The target is the bacterial transcription antitermination protein NusB.

Target sequence: MIYKPKAREDAFLILYQWEMKGEDPFALAEEYIRMKNIKYSERRRYVRKMVRTFMENWKEVDKILGQMVEDWDLDRLGYVERNILRVALTELMFLKVKNPKQAIFDYVKLTLKYAGKTPARFVNGVLGRFLRDKLSFA

Starting binder sequence: MTKKEIADKIIAFLSENPEYLKDLSGFLSFLANLSEDYGGDLSKVPSEEIREYVELSVAIADDDELDEAIAYVEEKEA

All structures and effects on binding described here come from computation, not experiment.

The starting binder is the first reference, the design to beat. What happens when its glutamate 36 is changed to threonine in helix 3, and tyrosine 53 to glutamate in helix 4?

Result: The candidate ranks worse and is dropped. In the reference, Glu36 forms a salt bridge with the target's Lys101, and Tyr53 packs against the target's Phe105. The mutations remove a complementary charge and an aromatic ring, and either loss could explain why no reliable complex is predicted.

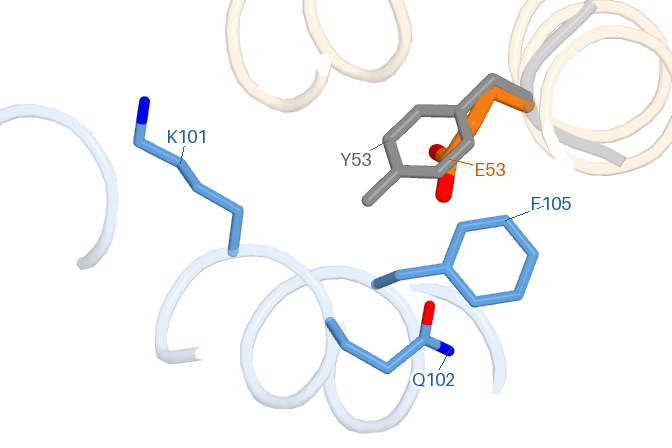
Tyrosine 53 to glutamate, overlaid on the reference pose near Lys101, Gln102 and Phe105, with the old side chain gray, the new one orange and target residues blue. Throughout, dashed lines are the polar contacts of just the one model drawn; only those that persist from model to model count as bonds in the text.

How does the binder respond to leucine 56 to phenylalanine in helix 4, with aspartate 62 to glutamate in a loop?

Result: The predicted effect is negative, so the reference stays. Leu56 lies against the target's Phe105, Val108 and Lys109, while Asp62 only grazes its Lys117 and Arg121. A bulkier ring may fit poorly, but the candidate's placement is uncertain and neither mutation is isolated.

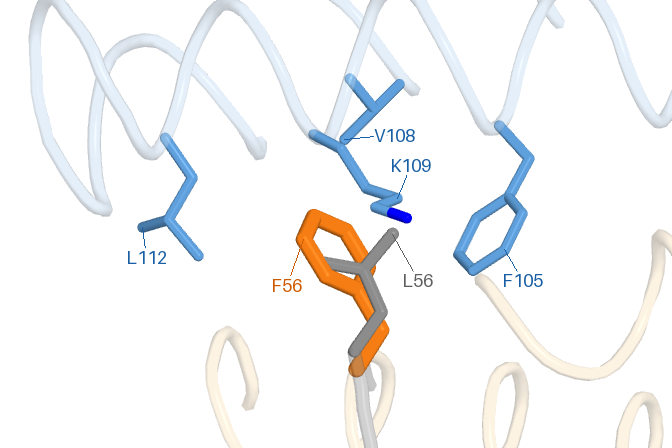
Leucine 56 to phenylalanine beside the target's Phe105, Val108, Lys109 and Leu112.

What does aspartate 37 to glutamate do in helix 3?

Result: It is predicted to strengthen binding greatly, and the candidate becomes the reference. Asp37 packed and paired with the target's Lys101, whereas Glu37, one carbon longer, hydrogen bonds to the target's Asn99. The binder's Asn33 now rests on Lys101, its Glu52 pairs with Lys109, and its Glu36 loses the Lys101 bridge. The gain may reflect this wider rearrangement more than any one bond.

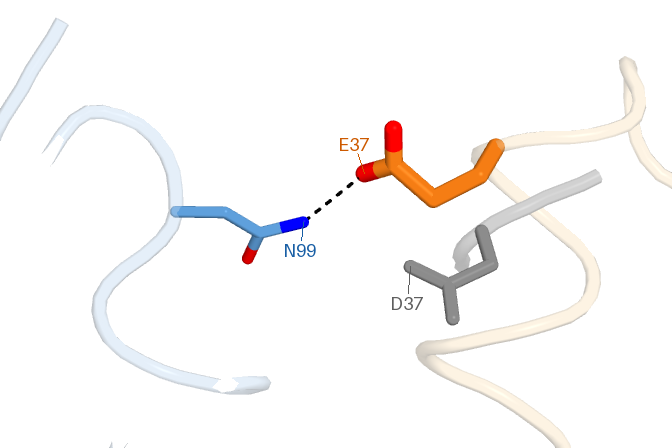
Aspartate 37 to glutamate near the target's Asn99, with the earlier binder overlaid on the candidate's pose.

What follows from tyrosine 53 to histidine in helix 4?

Result: This candidate ranks better and takes over as the reference. Like Tyr53 in the preceding design, His53 hydrogen bonds to the target's Gln102 and packs against Phe105. The binder's Leu34 gains contact with Gln102, while its Glu52 leaves Phe105 and its Ile60 leaves Val108. The smaller ring may let the helices settle more comfortably.

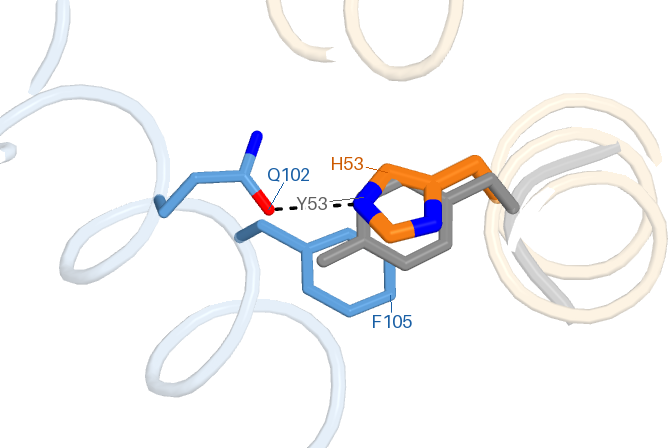
Tyrosine 53 to histidine beside the target's Gln102 and Phe105.

How do lysine 3 to asparagine in helix 1 and tyrosine 20 to glycine in helix 2 fare together?

Result: They are predicted to stabilize the complex, and both enter the reference. Lys3 sat near the target's Lys117, so neutral Asn3, which makes no lasting contact, may relieve repulsion between positive charges. Neither tyrosine nor glycine at position 20 steadily touches the target. The credit cannot be divided between the mutations.

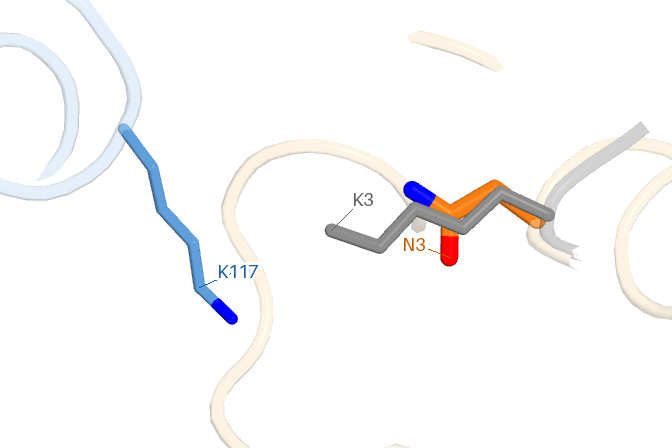
Lysine 3 to asparagine near the target's Lys117.

What comes of asparagine 33 to tryptophan and leucine 34 to lysine, neighbors in helix 3?

Result: The pair is predicted to diminish binding and is discarded. Trp33 keeps Asn33's contact with the target's Lys101 and also reaches Ile104, while Lys34 hydrogen bonds to Gln102, where Leu34 packed. However, the binder's His53 loses its bond to Gln102, and its Phe30 leaves Asn124. The new contacts seem to displace more useful ones.

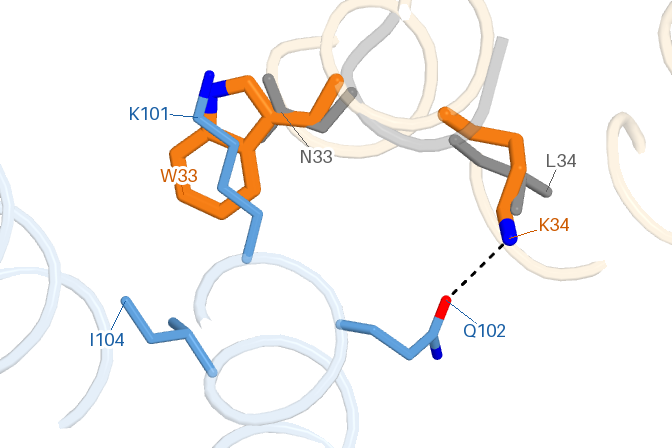
Asparagine 33 to tryptophan and leucine 34 to lysine, with the target's Lys101, Gln102 and Ile104.

What is the effect of glutamate 36 to asparagine in helix 3, with glutamate 65 to tyrosine in helix 5?

Result: The candidate ranks worse than the reference, which stands. In that design, Glu36 again bridges to the target's Lys101, and Glu65 bridges to Arg121. Neither neutral replacement holds a steady contact, suggesting that at least one of these charge pairs matters.

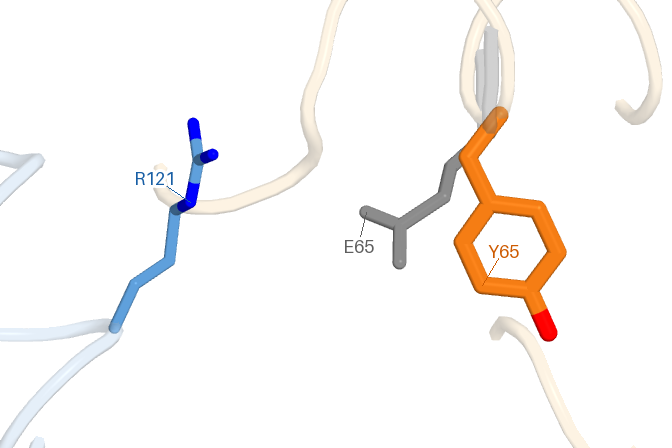
Glutamate 65 to tyrosine near the target's Arg121.

What happens with histidine 53 to alanine in helix 4?

Result: Binding is predicted to weaken sharply, and histidine stays. Alanine's methyl group cannot hydrogen bond to the target's Gln102 and hardly reaches Phe105. The binder's Leu34 also loses Gln102, so the ring may support neighboring contacts as well as its own.

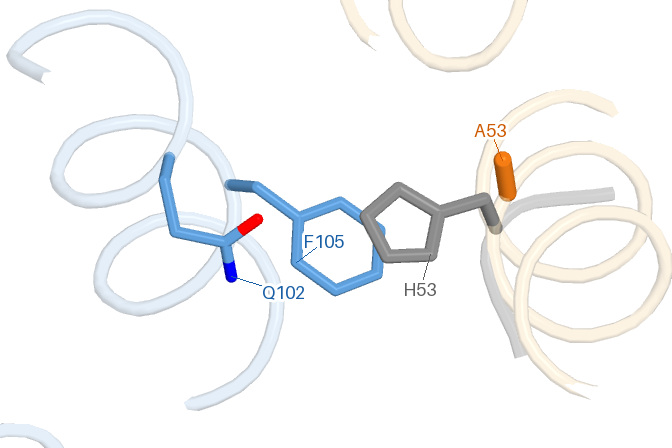
Histidine 53 to alanine beside the target's Gln102 and Phe105.

How does helix 3 take asparagine 33 to tyrosine with leucine 34 to arginine?

Result: The predicted effect is negative, and neither mutation is kept. Tyr33 rests on the target's Lys101 as Asn33 did, but Arg34 only brushes Gln102, against which Leu34 packed. The binder's Phe30 gains contacts with Lys101 and Ile104. Lost leucine packing or positive charge near Lys101 may outweigh these, though the tyrosine could also contribute.

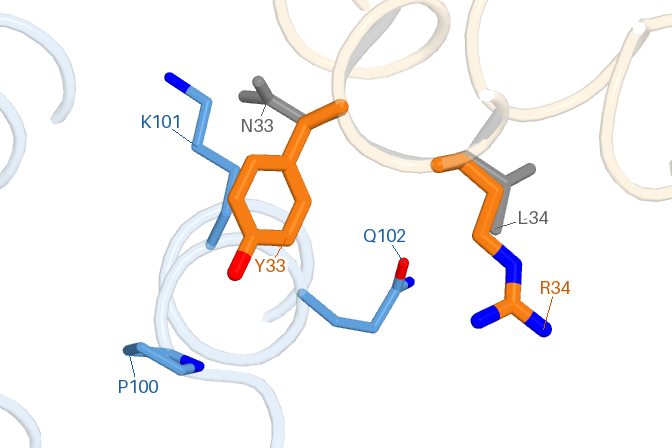
Asparagine 33 to tyrosine and leucine 34 to arginine, with the target's Pro100, Lys101 and Gln102.

What does histidine 53 to isoleucine do in helix 4?

Result: It ranks far worse and is set aside. Ile53 still packs against the target's Phe105 but cannot hydrogen bond to Gln102. The binder's Leu34 loses Gln102, its Phe30 shifts from Val108 toward Lys101 and Ile104, and its Asn33 bonds to Asn99. Taken with alanine, this suggests that position 53 needs a ring with a polar group, as histidine and tyrosine provide.

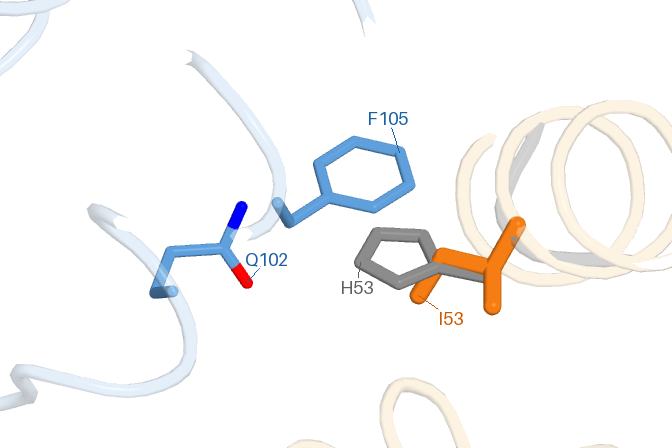
Histidine 53 to isoleucine beside the target's Gln102 and Phe105.

What follows from alanine 61 to glycine and aspartate 62 to tyrosine, in the loop after helix 4?

Result: They are predicted to destabilize the complex severely, leaving the reference unchanged. There, Ala61 makes a backbone hydrogen bond to the target's Lys117, and Asp62 now packs and pairs with Arg121. Glycine may loosen the loop and tyrosine removes the charge, but the candidate has no dependable pose to show which matters.

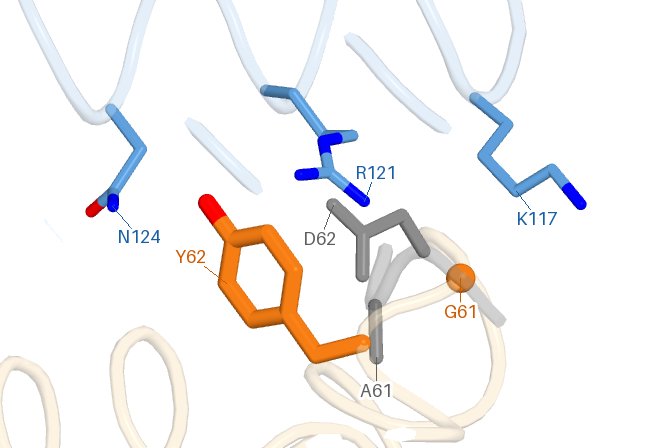
Alanine 61 to glycine and aspartate 62 to tyrosine, with the target's Lys117, Arg121 and Asn124.

How do leucine 34 to valine in helix 3 and leucine 56 to phenylalanine in helix 4 combine?

Result: The candidate ranks much worse and is dropped. The shorter Val34 loses leucine's hold on the target's Gln102, as does the binder's His53 hydrogen bond. Phe56 keeps leucine's contacts and adds the target's Leu112, while the binder's Glu52 gains Phe105 and Lys109. Extra packing apparently fails to offset the losses at Gln102, although neither mutation is tested alone.

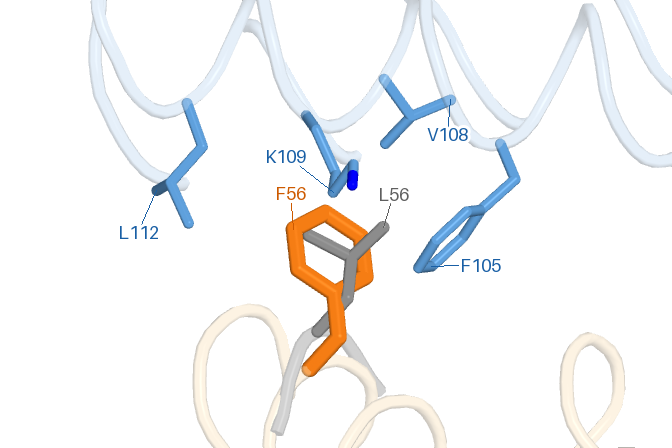
Leucine 56 to phenylalanine with the target's Phe105, Val108, Lys109 and Leu112.

What comes of glutamate 36 to arginine in helix 3, with glycine 40 to glutamate in the following loop?

Result: The predicted effect is strongly negative, so the reference holds. Arginine puts a positive charge where Glu36 paired with the target's Lys101, which probably causes repulsion. Gly40 had no stable target contact, but replacing it could strain the loop. The candidate cannot be placed with confidence.

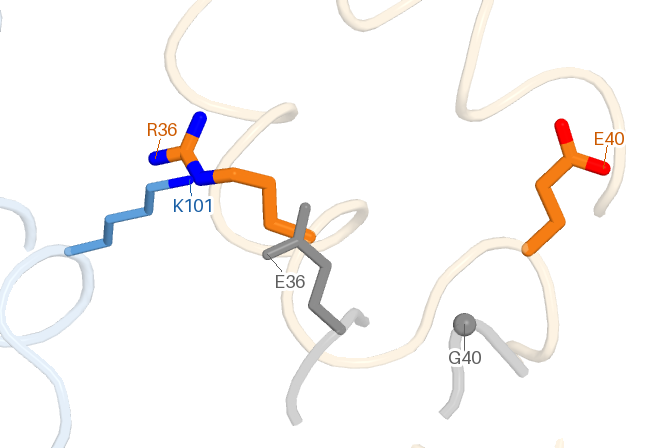
Glutamate 36 to arginine and glycine 40 to glutamate, overlaid on the reference pose near the target's Lys101.

What happens with isoleucine 60 to lysine in helix 4?

Result: This mutation is predicted to diminish binding greatly and is not kept. In the reference, Ile60 nestles against the target's Val108, Leu112 and Asn124 and makes a backbone hydrogen bond to Arg121. No reliable pose emerges with lysine, plausibly because its charge suits neither the hydrophobic patch nor the nearby positive residues.

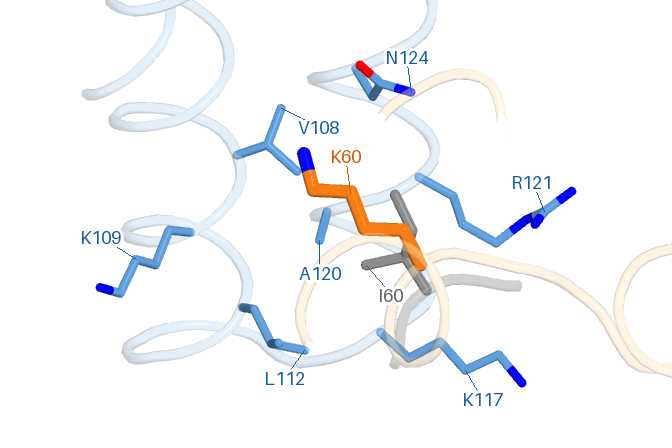
Isoleucine 60 to lysine, overlaid on the reference pose near the target's Val108, Leu112, Arg121 and Asn124.

How does glutamate 36 to tyrosine fare in helix 3?

Result: It ranks far worse, and glutamate remains. Tyr36 lies against the target's Lys101 but cannot form the salt bridge. The binder's Ser29 gains a hydrogen bond to Asn124, while its Leu34 loses Gln102. Packing on this lysine seems a poor substitute for complementing its charge.

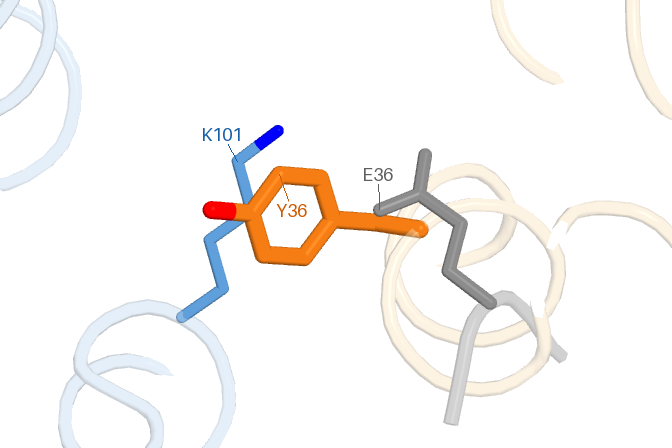
Glutamate 36 to tyrosine beside the target's Lys101.

What does phenylalanine 30 to aspartate do in helix 3?

Result: A large weakening of binding is predicted, so phenylalanine stays. Phe30 spans the target's Phe105, Val108 and Asn124, whereas Asp30 reaches only Phe105. The binder's Glu52 gains a bridge to Lys109, but that is unlikely to compensate for a small, charged group on a largely hydrophobic surface.

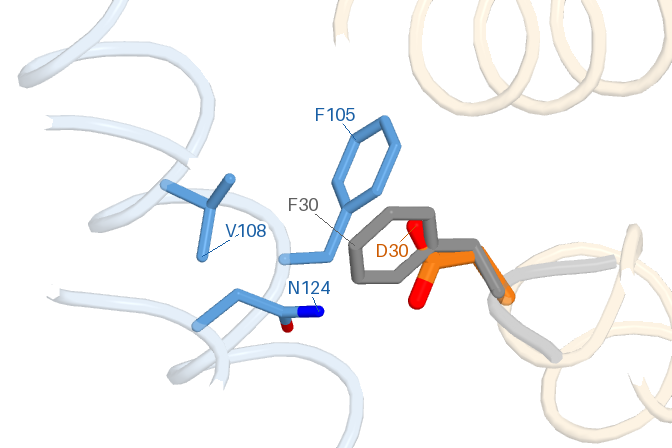
Phenylalanine 30 to aspartate with the target's Phe105, Val108 and Asn124.

What if phenylalanine 30 to aspartate is paired with leucine 34 to tyrosine in the same helix?

Result: The candidate ranks far below the reference and is discarded. It replaces both the ring on the target's Phe105 and the leucine on Gln102, and yields no trustworthy pose. Asp30 alone was already very costly, and tyrosine does not rescue it.

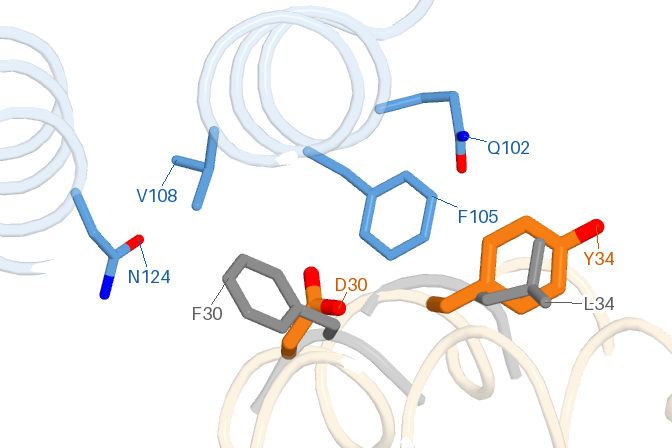
Phenylalanine 30 to aspartate and leucine 34 to tyrosine, with the target's Gln102, Phe105, Val108 and Asn124.

What is the effect of glutamate 65 to glycine in helix 5?

Result: It is predicted to destabilize the complex markedly and is not adopted. Glycine removes the side chain that paired with the target's Arg121 and may also loosen the helix. The candidate's placement is too uncertain to separate these explanations.

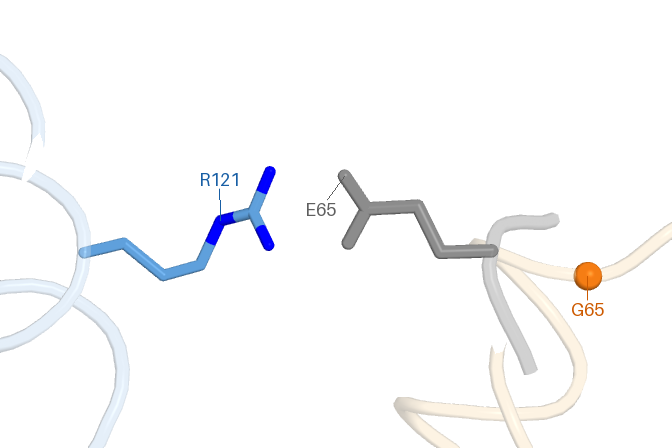
Glutamate 65 to glycine, overlaid on the reference pose near the target's Arg121.

The best design carries lysine 3 to asparagine, tyrosine 20 to glycine, aspartate 37 to glutamate and tyrosine 53 to histidine. It ranks far better than the start, with a confidently predicted interface.

Final binder sequence: MTNKEIADKIIAFLSENPEGLKDLSGFLSFLANLSEEYGGDLSKVPSEEIREHVELSVAIADDDELDEAIAYVEEKEA

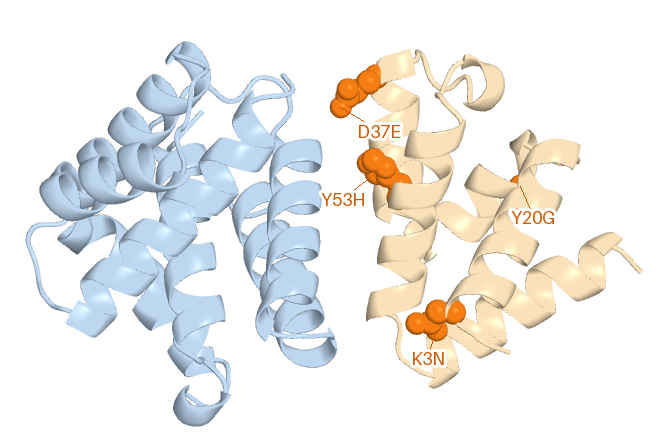
The final complex, with the target pale blue, the binder pale orange and side chains that differ from the start as orange spheres.

The predictions favor a hydrophobic center, with the binder's Phe30, Leu56 and Ile60 covering the target's Phe105, Val108 and Leu112. Beside it, they favor a small polar ring, His53, that packs on Phe105 and hydrogen bonds to Gln102, with the binder's Leu34 also against Gln102. The target's positive flanks suit acidic partners: Glu36 for Lys101, and Asp62 and Glu65 for Arg121. Glutamate is preferred to aspartate at binder position 37, although its bond to Asn99 does not persist in the final model.

The predictions argue against charge at binder positions 30 and 60, nonpolar side chains at 53, and removal of the flanking acids. More tentatively, since the evidence comes from paired mutations, they discourage positive charge near the target's Lys101 and Lys117, and larger rings at binder positions 33 and 56, even when these add contacts.